The target was a DUF4974 domain-containing protein from Paludibacter.

Target sequence: MNYRKWTLTFFFITTFTVAQSQNIGKTKLEWNYNGTLDNVLKAIGDDYNIHFVYDSLQLQNINVTYYAFEENTLSRLFDEWKNQWNLFSYVEKDRTVLITNKPLTHNERKERITELTKK

Starting antibody Fv, numbered sequentially along each chain: VH: QVQLVQSGPEVKKPGASVKVSCKASGYNSKYAYYSWVRQAPGQGLEWLGWIASYDGKTNYAQKFQGRVTMTTDTSTSTASMELRSLRSDDTAVYYCARFTPFIFQKSGGNQPTEYPPWGQGTLVTVSS VL: DIQMTQSPVSLSASVGDRVTITCRASQSIGGFLNWYQQKPGRAPKLLIYYAKNLQTGGPSRFSGRGSETEFSLTISSLQPEDFATYYCQQLGKGTLTFGQGTKLEIK

Folding the sequences together gives this model.
């Protein structure tokens, strides 16, 4: 067995492990969405395996229509609702995104996620 | 509120080019798109294409592919459309309309009276 | 490009009538269809977005229905100010194509 065969095997294993790491904000939205923000977040979460954490009462009055004219990234959506409605999006570990109606510090985000998920 | 103000009317000869500009005032999302639509006298609305402000990406209607160029200048909040090799059947009012891929509406609150905003239109006349 | 076919091309009706305008897409666009109202000498004005949603400030006598390929705009009780041309526009496939328009004339 020559040296090159073993080198290629290690590259495959390493490449596979690294390929599982992905920036949620670079997710390209391929579909049109329409509904309440609560329902749109559920649909996006289902489509892209993202765990959105938020207080649904804070979002119930917002309706969203998204037109997939091109594959816009999820970070563009986050930036738009921050600019328009002061909704803050925090990408956390384990493919979790916390959405709040005010800015939070690092520790406040951890506490808020625990609070909202302990239901 | 956002307002779109277009450049003034143009008179051109066949074979020339025309450039119509569209300046946005008020809130200007960097993720806005500018759509260009024309209307010949007595005719319906015809879409020419859109341009994305963020990265300058364009999508042109098949009919205008190769004859149209769209640009944006985010520092001046201005979109422009150039139509080349003009023919008499290019005589029309040319509109810009600004939109974002995201429409957000709040229940029971104050809302914009017009969305997406349209410019006032620019008459382009092509005659010998 | 997606073809949008409106029917009728024109119609005349009396004040108080119920009128319906239809729009067919050459392929499915989900609910991503807008309706515009245009009066002579004016830019088009958004009336209905996402097939059924009345734009804020629009009169409640206007309603939209449909999905996929077949859509309609209904005016429940026609008013004199409803004299206009109506256009559907699809937004579901990366282009923004219009129907040919329906001219509504008030008797």
């Amino acid at each position: 067995m020559n040296y090159r065969k073993w080198t290629l095997t290690f590259f495959f294993i390493t490449t596979f492990t690294v390929a599982q790491s992905q920036n949620i904000g670079k997710t390209k939205l391929e579909w049109n969405y329409n509904g309440t923000l609560d329902n749109v977040l559920k649909a996006i979460g289902d489509d892209y395996n993202i765990h959105f954490v938020y207080d649904s009462l804070q979002l119930q009055n917002i309706n969203v229509t998204y037109y997939a004219f091109e594959e816009n990234t999820l970070s563009r959506l986050f930036d738009e609702w921050k600019n328009q409605w002061n909704l803050f999006s925090y990408v956390e570990k384990d493919r979790t995104v916390l959405i709040t109606n005010k800015p939070l510090t690092h520790n406040e985000r951890k506490e808020r996620i625990t609070e909202l998920t302990k239901k | 509120q956002v307002q779109l103000v277009q450049s003034g009317p143009e008179v051109k000869k066949p074979g020339a080019s025309v450039k119509v500009s569209c300046k946005a005032s008020g809130y200007n999302s960097k993720y806005a798109y500018y759509s260009w639509v024309r209307q010949a006298p007595g005719q319906g609305l015809e879409w020419l294409g859109w341009i994305a402000s963020y990265d300058g990406k364009t999508n042109y209607a098949q009919k205008f592919q190769g004859r149209v160029t769209m640009t944006t200048d985010t520092s001046t909040s201005t979109a422009s459309m150039e139509l080349r090799s003009l023919r008499s059947d290019d005589t029309a009012v040319y509109y810009c309309a600004r939109f974002t891929p995201f429409i957000f509406q709040k229940s029971g609150g104050n809302q914009p009276t017009e969305y997406p905003p349209w410019g006032q239109g620019t008459l382009v006349t092509v005659s010998s | 490009d997606i073809q949008m076919t409106q029917s009728p091309v024109s119609l005349s009706a009396s004040v108080g009538d119920r009128v319906t305008i239809t729009c067919r897409a050459s392929q499915s666009i989900g609910g991503f269809l807008n309706w515009y109202q245009q009066k002579p000498g004016r830019a088009p004005k958004l009336l209905i977005y996402y097939a059924k949603n009345l734009q804020t400030g629009g009169p409640s006598r206007f309603s939209g229905r449909g999905s996929e390929t077949e859509f309609s705009l209904t005016i429940s009780s026609l008013q004199p100010e409803d004299f206009a041309t109506y256009y559907c526009q699809q937004l579901g496939k990366g282009t923004l194509t219009f129907g040919q328009g329906t001219k509504l004339e008030i008797k």

The structures and binding outcomes described here all came from computational prediction, not from measurement.

Step 1 changed H:phenylalanine 102 to tyrosine and L:glycine 94 to serine (H: marks the heavy chain and L: the light; unprefixed residues are the target's). H:Phe102, in CDR-H3, had packed against Tyr66, Arg76, Leu77 and Glu80, while L:Gly94 only brushed Ala68 and Phe69. The variant scored below the starting design, which stayed the incumbent, or best design so far. No reliable pose emerged. An added hydroxyl may fit poorly beside Leu77, but either mutation could have been responsible.

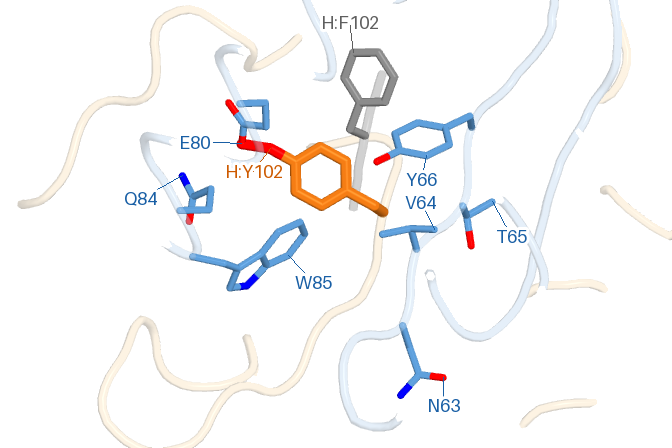
H:phenylalanine 102 to tyrosine near Tyr66 and Glu80, with the old side chain gray, the new one orange and target residues blue. Each close-up shows one of several predicted models, with close polar atoms joined by dashes; the text counts only contacts that most of the models share.

Step 2 took H:tyrosine 27 to glycine and L:tyrosine 50 to histidine. The former had grazed Asn83, and the latter lay against Asn34 and Thr65. Predicted binding was weaker, and both mutations were dropped. The model could not place the complex with confidence, so the loss of tyrosine packing is only a possible cause.

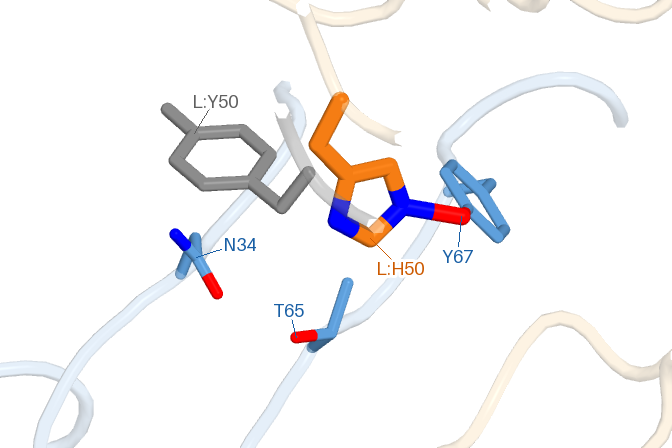
L:tyrosine 50 to histidine beside Asn34, Thr65 and Tyr67.

Step 3 made a single mutation, H:proline 116 to phenylalanine, at a CDR-H3 position with no steady target contact. This design scored above the incumbent and replaced it. The new ring packed on Tyr67, probably adding aromatic contact where proline had been too short to reach.

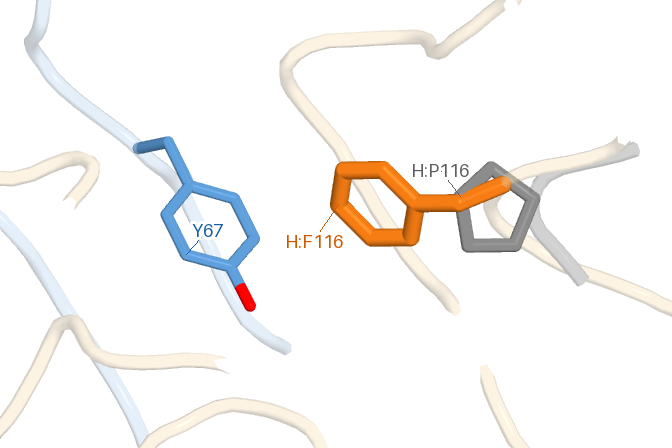
H:proline 116 to phenylalanine next to Tyr67.

Step 4 combined H:phenylalanine 104 to serine, H:serine 107 to leucine and H:phenylalanine 116 to arginine. H:Phe104 had nestled among Val64, Leu77, Glu80, Trp81 and Trp85. H:Ser107 had a backbone hydrogen bond with Asn61, and H:Phe116 rested on Tyr67. The result fell far below the incumbent and was discarded. Without a trustworthy pose, the damage could not be traced, though giving up the ring that had just helped may have contributed.

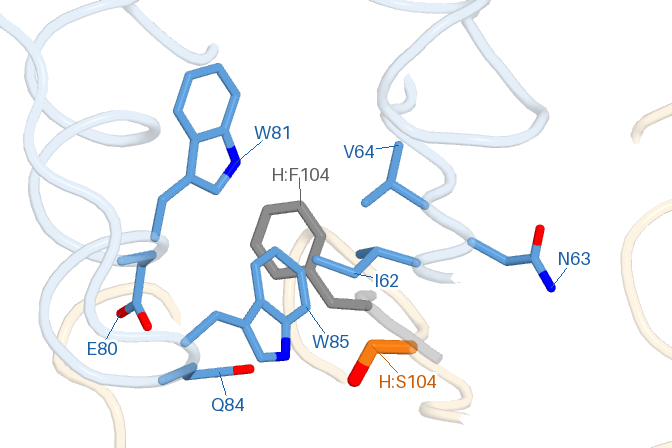
H:phenylalanine 104 to serine among Val64, Trp81 and Trp85.

In step 5, H:phenylalanine 104 to serine came with H:lysine 106 to leucine and L:glycine 30 to glutamate. H:Phe104 occupied the same largely hydrophobic patch, H:Lys106 touched Asn61 and Trp85, and L:Gly30 had no steady partner. The variant was predicted to bind more tightly and became the incumbent. H:Ser104 hydrogen-bonded to Gln84 while still touching Trp85, H:Leu106 packed on Ile62, and L:Glu30 hydrogen-bonded to Asn32. These gains apparently outweighed several losses, including the contact between H:Phe116 and Tyr67. No one mutation could be credited, but a large ring at H:104 was evidently dispensable.

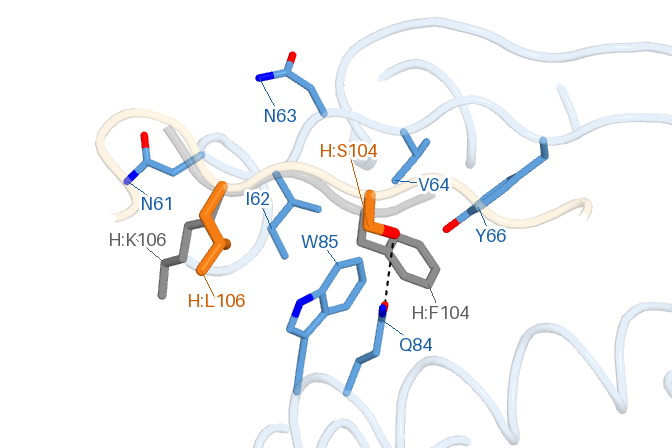
H:phenylalanine 104 to serine and H:lysine 106 to leucine, with Ile62, Gln84 and Trp85.

Step 6 changed H:serine 53 to isoleucine and L:glycine 94 to lysine. The serine had no consistent target contact, and the glycine sat at the fringe of Phe69 and Glu70. The pair scored above the incumbent and was carried forward. H:Ile53 still made no steady contact, and L:Lys94 only skimmed Glu70. A positive charge near that glutamate might help, but the contacts did not explain the gain.

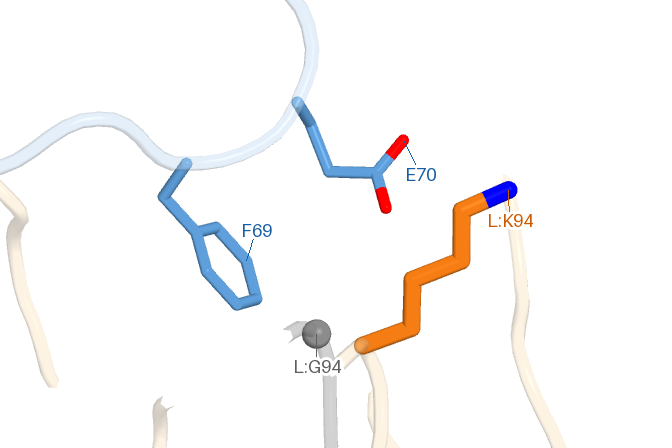
L:glycine 94 to lysine near Phe69 and Glu70.

Step 7 tested H:phenylalanine 102 to leucine alone. In the incumbent, this ring was surrounded by Tyr66, Asn72, Arg76, Leu77 and Glu80. Predicted binding was far weaker, so the phenylalanine stayed. Leucine still reached Tyr66, Leu77 and Glu80 but lost Asn72 and Arg76, and new contacts from H:Leu106 and L:Glu30 did not compensate. Hydrophobicity alone seemed insufficient: the pocket probably needs the breadth and flat face of a phenyl ring.

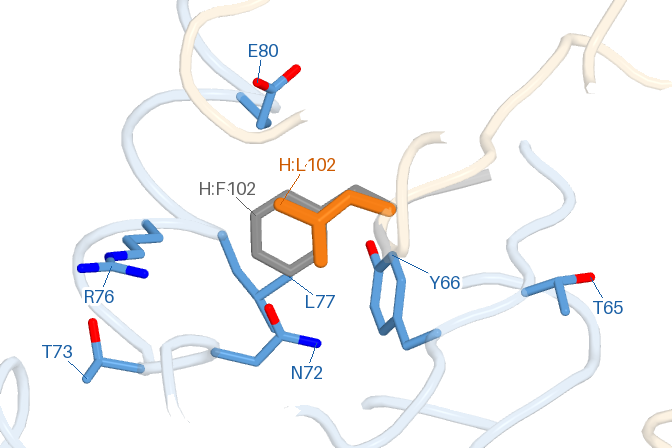
H:phenylalanine 102 to leucine among Tyr66, Asn72, Arg76, Leu77 and Glu80.

Step 8 brought together H:lysine 57 to arginine, H:phenylalanine 102 to methionine and H:leucine 106 to valine. H:Lys57 had formed a salt bridge with Glu70, H:Phe102 filled its pocket, and H:Leu106 leaned on Ile62. The incumbent held, with the variant scoring far below it. The pose shifted, leaving H:Met102 loosely beside Asn63, Val64 and Thr65, and H:Val106 just reaching Asn61 and Trp85. H:Arg57 traded the salt bridge for a hydrogen bond to the Glu70 backbone and came near the like charge of Arg76. Given step 7, losing the ring was a likely contributor.

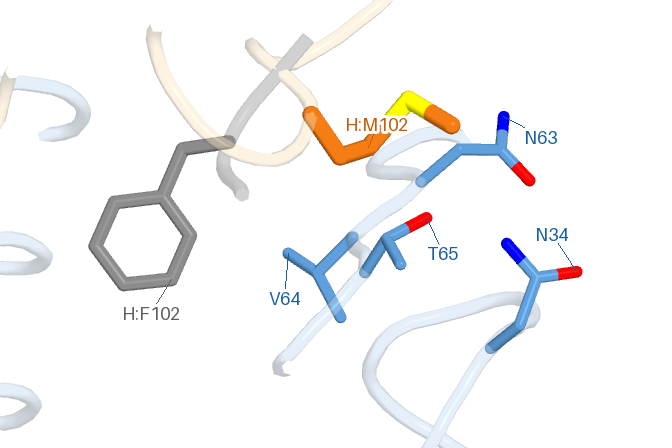
H:phenylalanine 102 to methionine near Asn63, Val64 and Thr65, with the old binder overlaid on the new pose.

The mutations in step 9 were H:leucine 106 to asparagine, L:asparagine 53 to histidine and L:lysine 94 to serine. The old residues had respectively packed on Ile62, hydrogen-bonded to Asn34 and grazed Glu70. This design was predicted to bind much more weakly and was set aside. In a shifted pose, H:Asn106 and L:His53 made only glancing contacts, L:Ser94 made no steady ones, and L:Tyr50 came off Tyr67. Losing hydrophobic packing and a hydrogen bond together may have loosened this side of the interface.

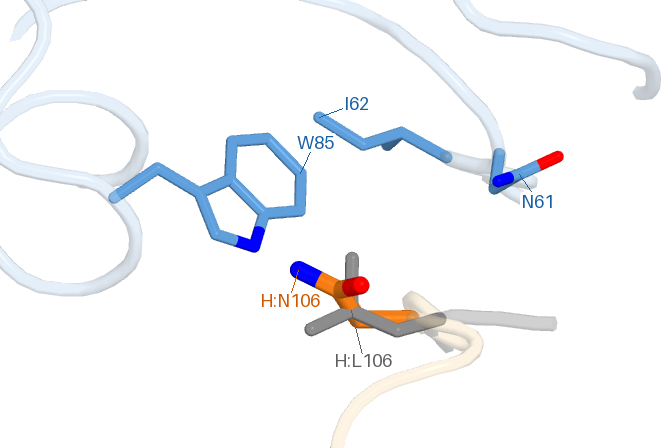
H:leucine 106 to asparagine beside Asn61, Ile62 and Trp85.

Step 10 took H:isoleucine 103 to proline, L:glutamate 30 to leucine and L:tyrosine 49 to phenylalanine. The backbone of H:Ile103 had hydrogen-bonded to that of Thr65, L:Glu30 lightly touched Asn32, and the framework residue L:Tyr49 packed on Thr65. The variant landed far below the incumbent and was not kept. It adopted a different pose, with H:Pro103 and L:Phe49 lacking steady contacts and L:Leu30 against Asn39 and Ala43. Proline has no backbone NH to donate, so it plausibly broke the pairing of CDR-H3 with the target's strand.

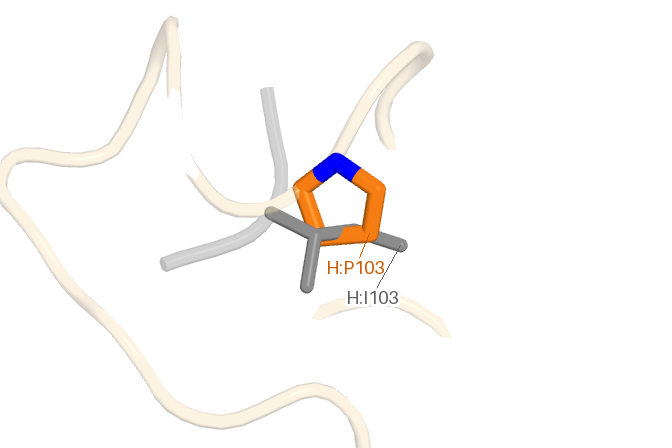
H:isoleucine 103 to proline, with the old binder overlaid on the new pose and no target residue near enough to draw.

Step 11 changed H:phenylalanine 99 to histidine, H:serine 104 to phenylalanine and L:tyrosine 50 to phenylalanine. H:Phe99 had rested on Phe69, H:Ser104 contacted Gln84 and Trp85, and L:Tyr50 covered Thr65 and Tyr67. Much weaker predicted binding left the incumbent in place. H:His99 still met Phe69, and H:Phe104 packed on Ile62, Val64, Trp85 and Leu87, but the hydrogen bond to Gln84 was gone and L:Phe50 lost Tyr67. A more polar partner for Phe69 or the missing L:50 hydroxyl may have cost more than the restored ring returned.

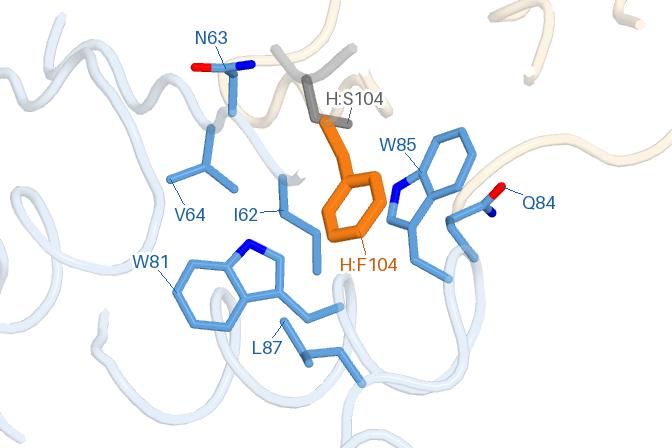
H:serine 104 to phenylalanine among Ile62, Val64, Trp85 and Leu87.

Step 12 combined H:glutamine 105 to valine, H:serine 107 to proline and L:phenylalanine 32 to valine. H:Gln105 had paired with the Asn63 backbone, H:Ser107 hydrogen-bonded with the Asn61 backbone, and L:Phe32 lay on Asn32 and Tyr67. The design scored above the incumbent and took its place. H:Val105 kept the backbone bond and added packing on Asn63, H:Pro107 packed on Asn61 instead of hydrogen-bonding, and L:Val32 retained Tyr67. H:Leu106 now reached Trp85, while H:Ser104 let go of Gln84. Valine favors an extended backbone and proline restricts motion, so together they may have steadied the loop, although no mutation was tested alone.

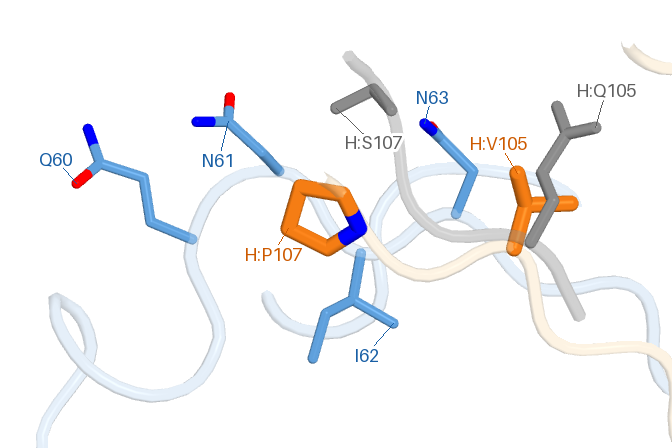
H:serine 107 to proline and H:glutamine 105 to valine along Asn61, Ile62 and Asn63.

In step 13 the mutations were H:tryptophan 50 to phenylalanine, H:phenylalanine 102 to serine and L:glycine 92 to histidine. H:Trp50 had spanned Phe69 and Glu70, H:Phe102 sat in its pocket, and L:Gly92 brushed Phe69. The variant was predicted to bind far more weakly and was dropped. The pose moved: H:Phe50 kept only Phe69, H:Ser102 made slight contacts, L:His92 had no steady partner, and the salt bridge from H:Lys57 to Glu70 broke. Vacating the pocket was again a probable cause.

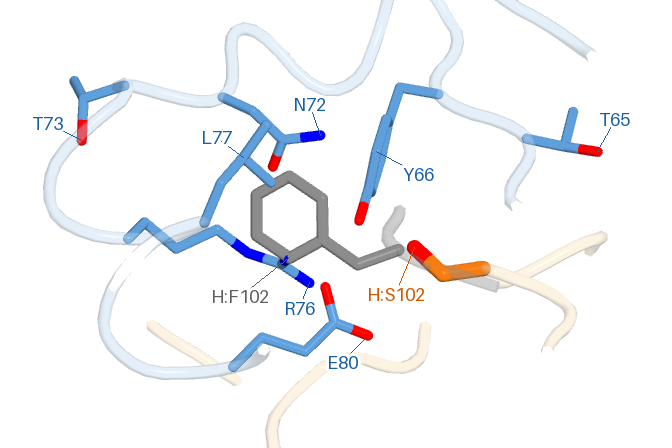
H:phenylalanine 102 to serine with Tyr66, Arg76, Leu77 and Glu80.

Step 14 paired H:tyrosine 31 to phenylalanine with H:serine 104 to arginine. The tyrosine had packed on Arg76 and Asp79 and hydrogen-bonded to the latter, while the serine touched Trp85. The pair scored far below the incumbent and went no further. No dependable pose was obtained. Removing the hydroxyl could have cost the bond to Asp79, and a long, charged arginine may not suit the patch around Trp85.

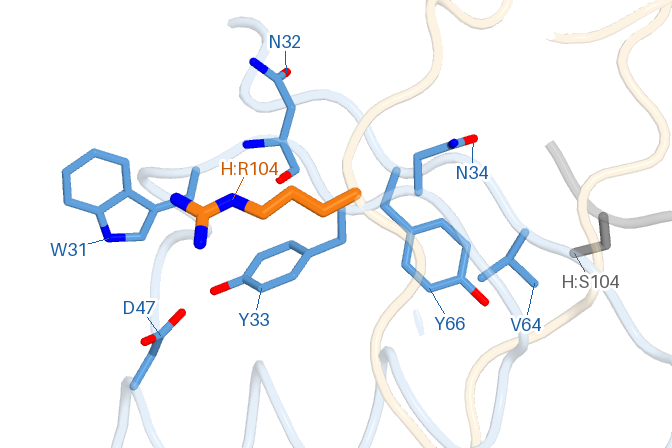
H:serine 104 to arginine, with the variant overlaid on the earlier pose near the target's Tyr33, Val64 and Tyr66.

Step 15 changed H:tyrosine 27 to phenylalanine, L:glycine 92 to aspartate and L:lysine 93 to arginine. These had respectively packed on Asn83, grazed Phe69 and rested on Ala68. The variant scored about level with the incumbent, which was retained. H:Phe27 packed on Gln84, L:Asp92 had no steady contact, and L:Arg93 hydrogen-bonded to the backbones of the target's Glu30 and Glu70. These peripheral positions may be tolerant, or gains and losses may have cancelled.

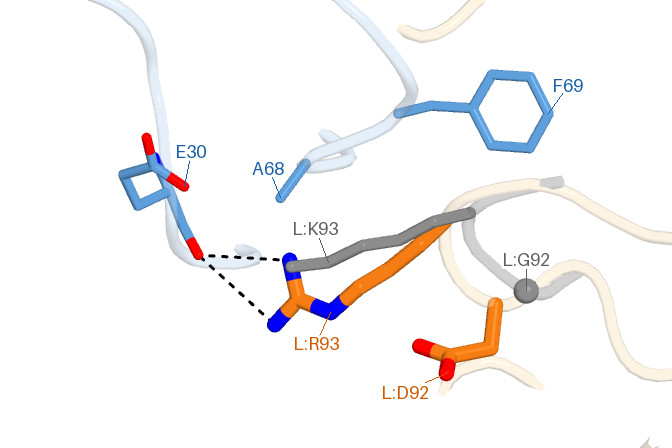
L:lysine 93 to arginine and L:glycine 92 to aspartate near the target's Glu30, Ala68 and Phe69.

Step 16 took H:tyrosine 54 to aspartate, H:phenylalanine 102 to threonine and H:isoleucine 103 to serine. H:Tyr54 had lain against Arg76, H:Phe102 filled its pocket, and H:Ile103 paired with the Thr65 backbone while packing on Tyr67. Predicted binding was far weaker, and the incumbent stood. H:Asp54 formed a salt bridge with Arg76, but H:Thr102 only skimmed Asn63 and Gln84, and H:Ser103 moved to Trp85. The new charge pair apparently could not make up for dislodging CDR-H3.

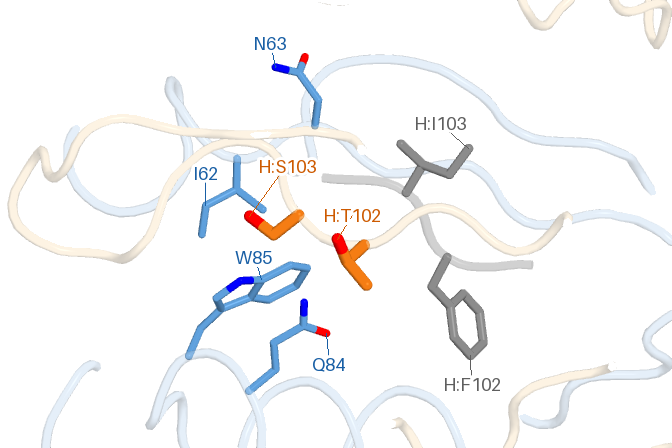
H:phenylalanine 102 to threonine and H:isoleucine 103 to serine near Asn63, Gln84 and Trp85, with the old binder overlaid on the new pose.

The best design overall came from step 12 and carried the mutations of steps 3, 5, 6 and 12. It scored far above the start, and its predicted interface was confident.

Final sequence: VH: QVQLVQSGPEVKKPGASVKVSCKASGYNSKYAYYSWVRQAPGQGLEWLGWIAIYDGKTNYAQKFQGRVTMTTDTSTSTASMELRSLRSDDTAVYYCARFTPFISVLPGGNQPTEYFPWGQGTLVTVSS VL: DIQMTQSPVSLSASVGDRVTITCRASQSIEGVLNWYQQKPGRAPKLLIYYAKNLQTGGPSRFSGRGSETEFSLTISSLQPEDFATYYCQQLGKKTLTFGQGTKLEIK

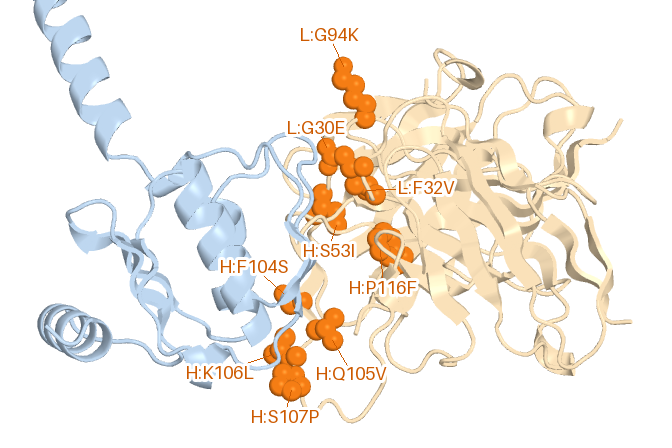
The final complex, with the target pale blue, the binder pale orange and side chains that differ from the start as orange spheres.

Against this target, the predictions favored above all a phenylalanine at H:102, set among Tyr66, Asn72, Arg76, Leu77 and Glu80. Every design that replaced it fared worse, although only leucine was tested alone. They also favored an extended CDR-H3 with backbone bonds from H:Pro101 to Tyr67, H:Ile103 to Thr65 and H:Val105 to Asn63, followed by leucine at H:106 and proline at H:107. A small serine sufficed at H:104.

Around that core, the favored designs covered Phe69 and Tyr67 with aromatics, notably H:Trp50, H:Phe99 and L:Tyr50. They met the acidic residues with lysines or hydrogen-bond donors: H:Lys57 at Glu70, H:Lys30 and H:Tyr31 at Asp79, and H:Ser29 at Glu80. L:Glu30 and L:Asn53 supplied polar partners for Asn32 and Asn34. On the weaker evidence of combined mutations, the predictions argued against proline or serine at H:103, arginine at H:104, a shorter or polar side chain in place of H:Leu106, and removing the hydroxyl of H:Tyr31 or L:Tyr50.